The target was a bacterial thioredoxin family protein.

Target sequence: MALLESAPHAEDFLAPDFRLRDVIWDRDVSRDEVAGPHGMLVMFMCNHCPYVQRILDGIVAVGRDYQQSGVGIVAINPNDPAVVPEDSPERMRQLAHEKRFTFPYLFDPSQDTARAYGAVCTPEFMLFDRDLRLVWHGQFDDARPGNDRPVTGRDLRAALDALCLNRPIPEPPARSVGCSIKWRPA

Starting nanobody sequence, numbered sequentially along the chain: DVQLVESGGGLVQPGGSLRLSCAASGRTFSINTMGWFRQAPGKEREFVVAINRRGGTNDAVSLEGRFTISRDNAKNTVYLQINSLRPEDTAVYYCASVLEYVPLTDGDAEYIDYWGQGTLVTVSS

Predicted complex (target, then binder):
Amino acid sequence: MALLESAPHAEDFLAPDFRLRDVIWDRDVSRDEVAGPHGMLVMFMCNHCPYVQRILDGIVAVGRDYQQSGVGIVAINPNDPAVVPEDSPERMRQLAHEKRFTFPYLFDPSQDTARAYGAVCTPEFMLFDRDLRLVWHGQFDDARPGNDRPVTGRDLRAALDALCLNRPIPEPPARSVGCSIKWRPA
Amino acid sequence: DVQLVESGGGLVQPGGSLRLSCAASGRTFSINTMGWFRQAPGKEREFVVAINRRGGTNDAVSLEGRFTISRDNAKNTVYLQINSLRPEDTAVYYCASVLEYVPLTDGDAEYIDYWGQGTLVTVSS
């Protein structure tokens, strides 16, 4: 399992369009359907990665706490299930049901969306404002599989709160670290 | 507090149809998953059909598509259309509301955030 930090984006990065299958309700969901009046949070996550698993209950709590915030929330699994069977649409649906997700969990079979967003690992958290401009791309908090730090979502929540209150968005303390995306073989 | 009030139950003939309504109090209705469960005498409460905030639906496979859910967010109301009624459809029908996005199943009754009082549907034998 290769560990990567999230990559920086060019200035004025706009949220790429998508229309992807939501495994939870088995229907397509588009970027514009997700986006809210205050913006959009796009989370690249997966089932198998220990870095995602470590913070998953925290991700679910953020989803529940912010679902009426005016920020649309979506999770996208970019992994090839031929490489990682635990990341199949069926396993994604099972996890979403077990954990009671409050947001869509989209499957990116072509991996074109992950490439367009510049995602390199899971978890990654990209926050866009109401004009779909990237305003924050950082870590969830400082909890990791190898430490005993509490899972709070401290850093993501600070960005979400600032966006919702139309306040300056704080710089993330660090980039996200996680498992490399499992790309389809060339 | 959120309240759910069902109406439209009653006595119907086999093969008939019935439309149930569930009026919700509160502004959170438009984001919730809404659903219908039913409980026949002596049986556990079972899932019937659900609709998410975006209009996606799921239903219990055993009901063969005879149950259709719809929602009107402007009126904070969800509807259950029941067609081709059978005597085994006799039950108390409960409106349910949950903040989760996931489809509902029989095992999810304990995770429902809000329940209505129920409305009785009786299908004559």

Every structure and outcome below reflects a computational prediction of the interface, and none was measured in a laboratory.

Trial 1 combined V102F and D113W in CDR3 of the binder. Following these substitutions, predicted binding was greatly reduced. In the parent, V102 rested against target I24, A96 and H97, while D113 only grazed target R64. The variant could not be placed reliably on the target, so its contacts were unknown. Either large aromatic ring may have crowded the interface, but their effects could not be separated. The starting design remained the parent.

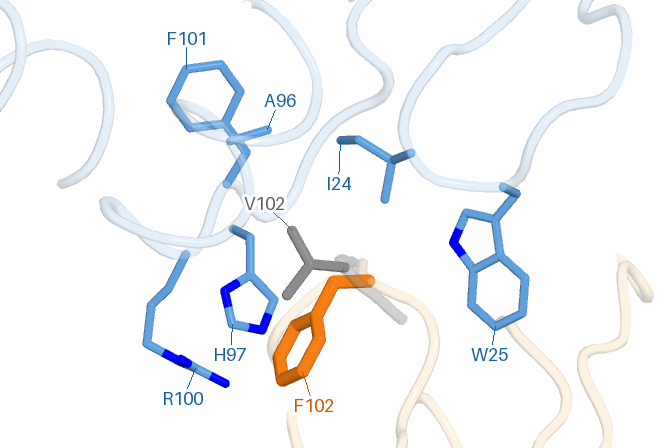
V102F is shown with target I24, A96 and H97, with the old side chain in gray, the new one in orange and target residues in blue. Only one of the repeated predictions is pictured each time, with dashes for its possible hydrogen bonds; some don't hold up in repeat predictions, and the text doesn't count them.

Trial 2 tested Y101H in CDR3. This variant was predicted to engage the target less strongly than the parent did. Y101 lay at the center of the interface, hydrogen bonding to target D22 and contacting target I24, W25, T102, F103 and P104. Its backbone also bonded to target W25 and F101. The variant gave no dependable pose. The smaller histidine may have anchored the loop less well in this parent, and the substitution was not retained.

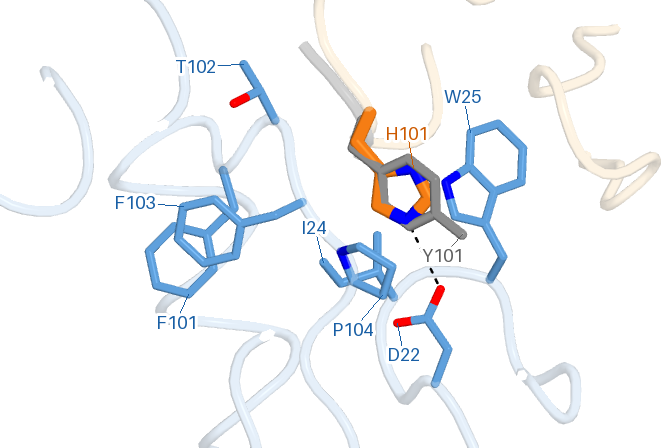
Y101H is shown with target D22, I24, W25 and F101 through P104.

Trial 3 paired T57F in CDR2 with L104V in CDR3. The model indicated impaired binding for this pair. T57 had made only marginal contact with target W25, and L104 had no consistent target contact. The variant's position on the target was uncertain, and the parent's contacts did not explain the loss. Both substitutions were discarded.

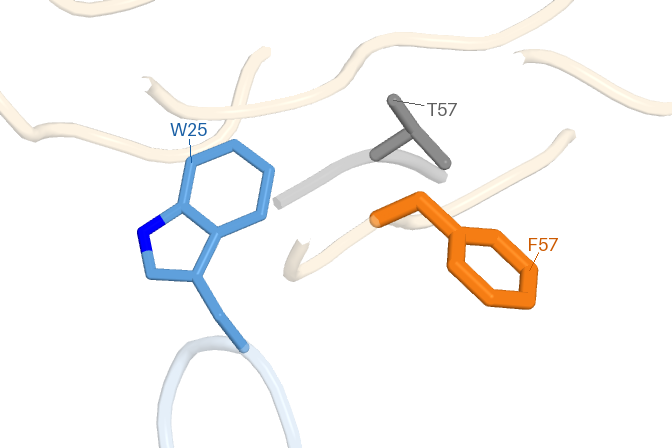
T57F is shown beside target W25.

Trial 4 introduced R54F in CDR2. The substitution greatly strengthened the predicted interaction. R54 had donated a hydrogen bond to the backbone of target E33, whereas F54 lay against target V29, E33, V34 and P104. These residues bring a strand, a helix and a loop together in a largely nonpolar patch, which probably suited an aromatic ring better than a flexible, charged side chain. Elsewhere, binder E100 gained a salt bridge to target R64, and binder V102 lost contact with target I24 and A96. The variant became the parent.

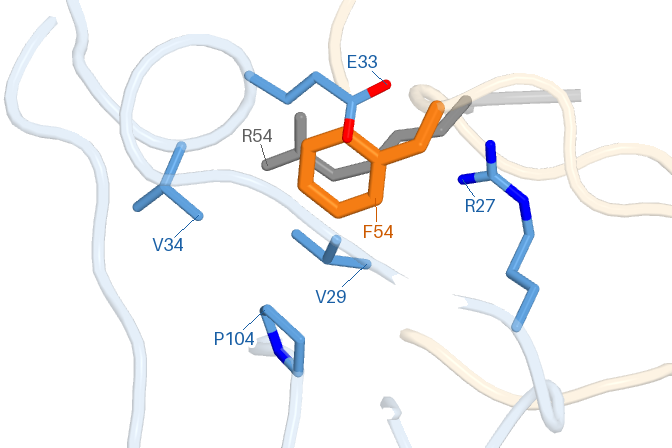
R54F is shown with target V29, E33, V34 and P104.

Trial 5 combined E100A and Y101H in CDR3. Applied to the parent, the pair favored predicted binding. A100 gave up the salt bridges that E100 had formed with target R64 and R100 but stayed in contact with the latter. H101 preserved the hydrogen bond to target D22, the backbone bond to target F101 and most of the tyrosine's packing. The salt bridges were therefore dispensable here, perhaps because exposed ion pairs gain little in water. Since Y101H alone had fared worse in trial 2, its effect may have depended on A100 or F54, or E100A may have outweighed its cost. Both substitutions were carried forward.

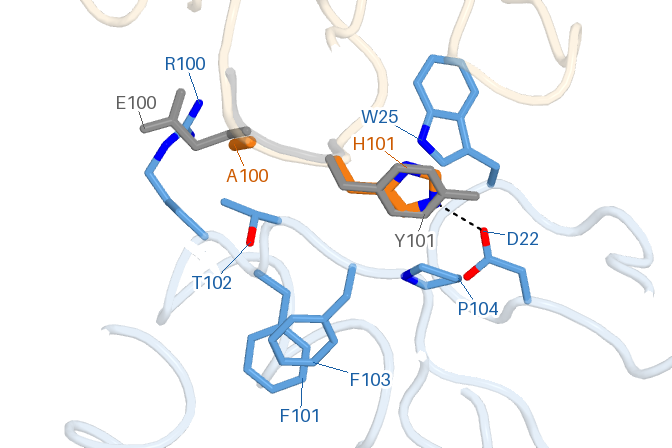
Y101H and E100A are shown with target D22, W25 and R100 through P104.

Trial 6 tested G56S in CDR2. With this substitution, the modelled association appeared to hold. Glycine and serine both sat at the fringe of target W25 and R27, and the added hydroxyl found no steady partner. The parent was kept.

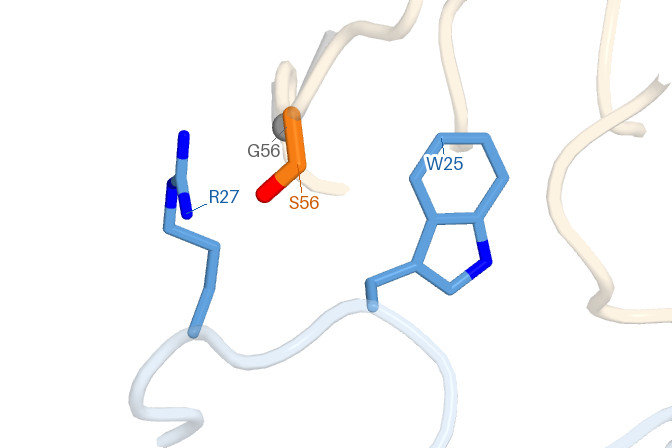
G56S is shown with target W25 and R27.

Trial 7 introduced T33L in CDR1. Following this substitution, predicted binding was reduced. Threonine and leucine both lay against target W25, so the contacts offered no direct explanation. The compact, beta-branched threonine may have fitted beside the indole ring better than the longer leucine. T33 was retained.

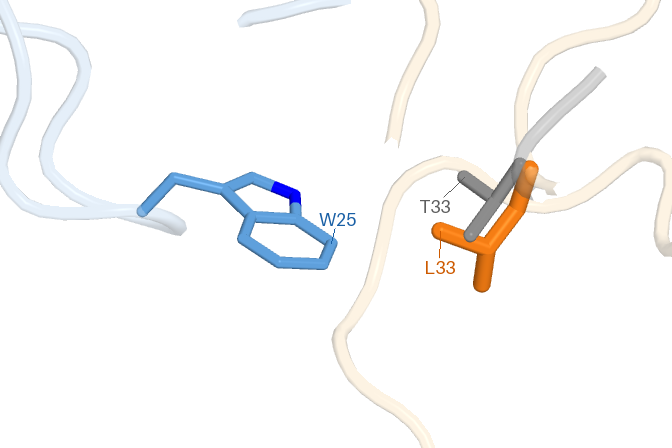
T33L is shown beside target W25.

Trial 8 combined I31S in CDR1 with G56S. This variant was predicted to engage the target more strongly than the parent did. I31 had rested against target Q67 and Q68 without hydrogen bonding. S31 gave up the Q68 contact but formed hydrogen bonds with Q67, involving the backbones of both residues. S56 again only brushed target W25 and R27. Because G56S alone had been neutral on the same parent, I31S was the likely source of the gain, suggesting that this polar target loop suited a small hydrogen-bonding residue. The variant became the parent.

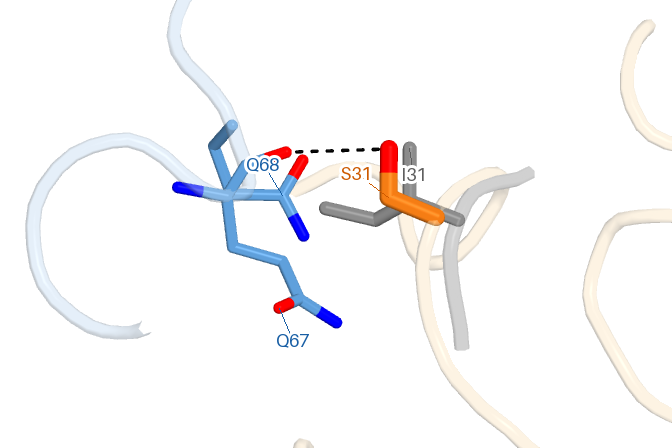
I31S is shown with target Q67 and Q68.

Trial 9 combined N52G and N58L in CDR2 with L99M in CDR3. The model indicated impaired binding for this combination. Both asparagines had packed against target W25, which their replacements scarcely reached. L99 had contacted target R64 and Q67 and formed a backbone hydrogen bond to Q67, whereas M99 made only glancing contacts. Binder F54 gained contact with target R27, but binder S31 lost its bond to the backbone of target Q67, and binder H101 lost a backbone bond to target W25. Loosening around both W25 and Q67 plausibly caused the decline, although no single substitution could be blamed. None was kept.

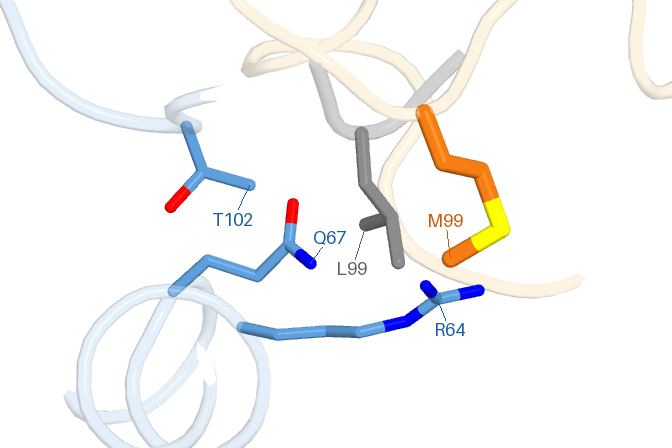
L99M is shown with target R64, Q67 and T102.

Trial 10 paired F54Y in CDR2 with L99F in CDR3. Together they weakened the predicted interaction. Y54 kept the phenylalanine's contacts with target V29, E33 and P104, and F99 kept the leucine's contacts with target R64 and Q67, so the contacts did not account for the result. An unpaired tyrosine hydroxyl on a nonpolar patch could have been costly, but this was not tested alone. The parent was unchanged.

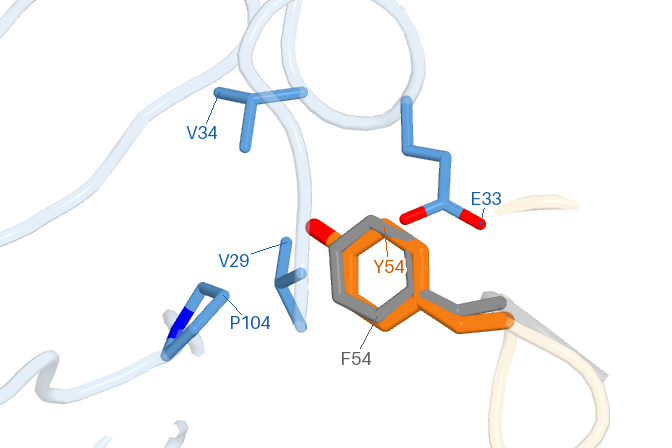
F54Y is shown with target V29, E33, V34 and P104.

Trial 11 combined T57V in CDR2 with P103D in CDR3. Applied to the parent, these substitutions disfavored predicted binding. V57, like T57, remained peripheral to target W25 and R27. P103 had packed against target I24 and W25. D103 kept the W25 contact and formed a salt bridge with target R93, but both it and binder V102 lost contact with target I24. The new ion pair may not have repaid the loss of nonpolar packing and of proline's restraint on the loop, although T57V could also have contributed. Both were discarded.

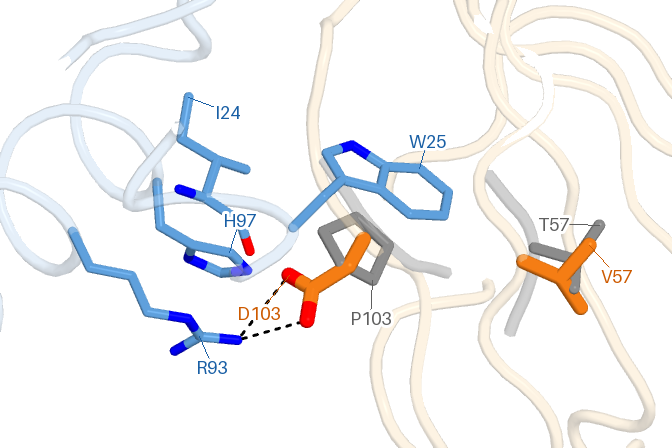
P103D and T57V are shown with target I24, W25 and R93.

Trial 12 combined S31T in CDR1 with L99F and V102T in CDR3. With these substitutions, the modelled association appeared to improve. T31 still contacted target Q67 and bonded to it through its own backbone, but lacked the serine's bond to the Q67 backbone. F99 likewise kept its Q67 interactions while losing contact with target R64. T102 of the binder only skimmed target I24 and H97, against which valine had packed. The backbone bond from binder H101 to target W25 and a salt bridge from binder D113 to target R64 also disappeared. These losses did not explain the gain, and no substitution could be credited individually. L99F was at least compatible with improvement, which directed some suspicion toward F54Y in trial 10. All three were carried forward.

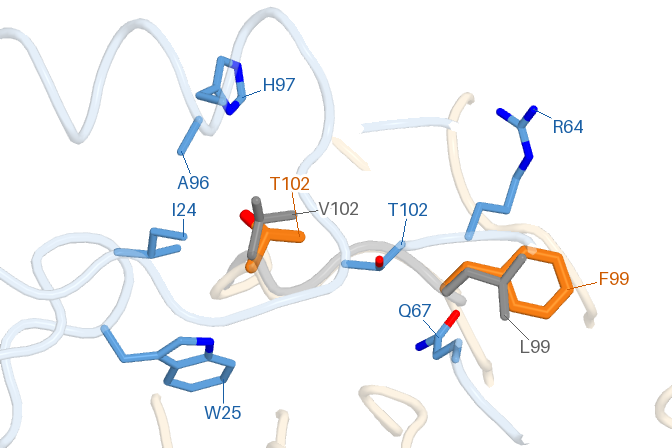
L99F and V102T are shown with target I24, R64, Q67 and H97.

Trial 13 paired I51V in CDR2 with F99Y in CDR3. Following these substitutions, predicted binding was essentially unaltered. Both residues at position 51 were marginal to target W25. Y99 preserved the interactions with target Q67 and also reached target R64, while binder T57 lost a backbone hydrogen bond to target R27. These small changes may have offset one another, and the parent was kept.

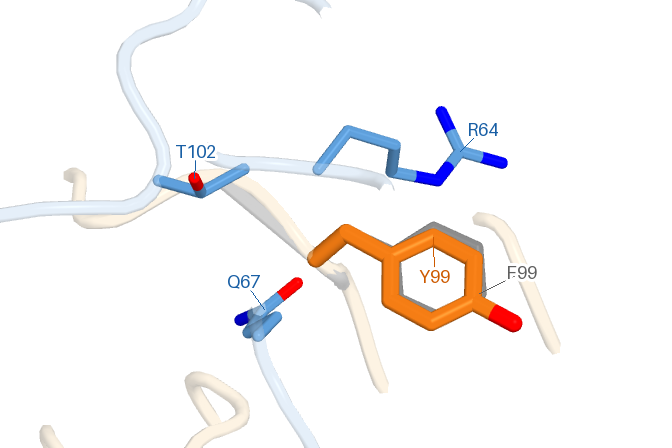
F99Y is shown with target R64 and Q67.

Trial 14 combined T33S in CDR1 with I51E in CDR2. This variant was predicted to engage the target less strongly than the parent did. T33 had packed against target W25 and I51 had grazed it, but neither replacement made steady target contact. Binder S56 gained contact with W25 and binder D113 regained its salt bridge to target R64. However, the backbone bonds from binder T57 to target R27 and from binder Y111 to target R100 were lost. Serine lacks the threonine methyl group that may have met the indole, and a charge at the usually inward-facing position 51 could have disturbed CDR2. Neither was retained.

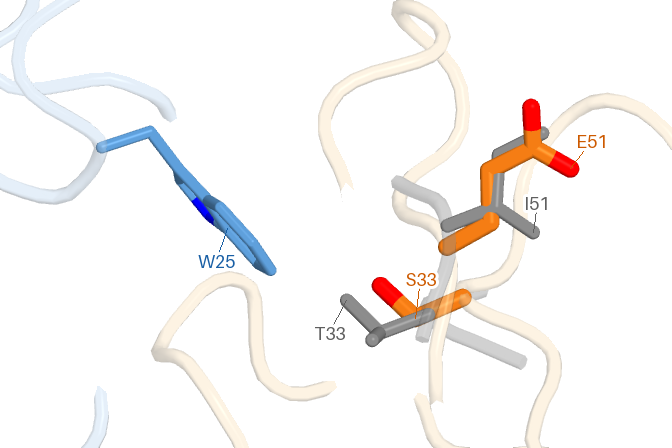
T33S and I51E are shown with target W25.

Trial 15 paired I51L in CDR2 with A100L in CDR3. The model indicated impaired binding for this pair. L51 made no steady target contact, and L100 rested against target R100 as alanine had. Binder N32 and R53 gained hydrogen bonds to target Q67 and E33, respectively, and binder S56 gained contact with target W25. Meanwhile, binder T33 lost contact with W25, and binder T57 and Y111 again lost their backbone bonds. These scattered changes suggested an unfavorable shift of the loops, which either substitution could have caused. The parent was kept.

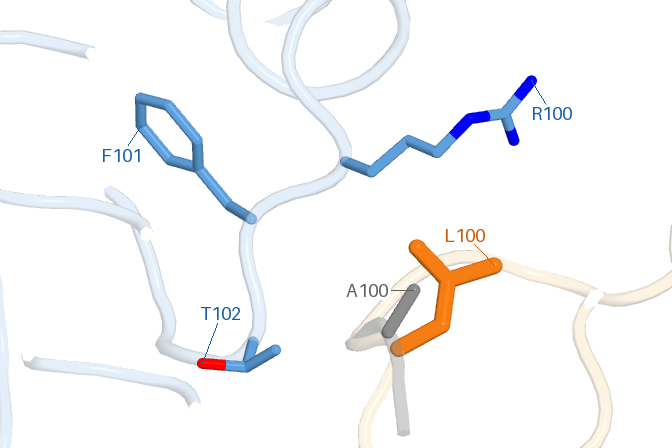
A100L is shown with target R100, F101 and T102.

The best design overall was the variant from trial 12, carrying I31T, R54F, G56S, L99F, E100A, Y101H and V102T relative to the start. It was predicted to bind far better than the starting design, with a confidently modelled interface.

Final sequence: DVQLVESGGGLVQPGGSLRLSCAASGRTFSTNTMGWFRQAPGKEREFVVAINRFGSTNDAVSLEGRFTISRDNAKNTVYLQINSLRPEDTAVYYCASVFAHTPLTDGDAEYIDYWGQGTLVTVSS

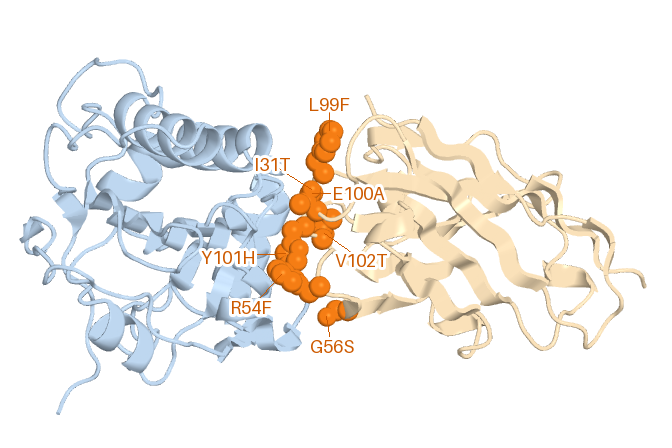
The final complex is shown with the target in pale blue, the binder in pale orange and the side chains that differ from the start as orange spheres.

Taken together, the predictions favored phenylalanine at binder position 54, covering target V29, E33, V34 and P104, and this was the clearest single gain. They also favored a ring at binder position 101 that could hydrogen bond to target D22 while lying against target I24, W25 and T102 through P104. Histidine served there alongside A100 and F54, but fared worse than tyrosine in the starting design. Target W25 was best surrounded by the binder's compact T33, N52, N58 and P103. The target's Q67 loop suited serine or threonine at binder position 31, together with a backbone hydrogen bond from position 99, where leucine, phenylalanine and tyrosine were all accommodated. Alanine sufficed at binder position 100, beside target R100.

The predictions disfavored leucine at binder position 33 and combinations that loosened the packing around target I24 and W25. Variants with phenylalanine at binder position 57 or 102, tyrosine at 54, or glutamate or leucine at 51 also fared worse, although each carried another substitution. Added salt bridges did not reliably improve predicted binding, which appeared to depend more on close nonpolar fit and preserved backbone hydrogen bonds.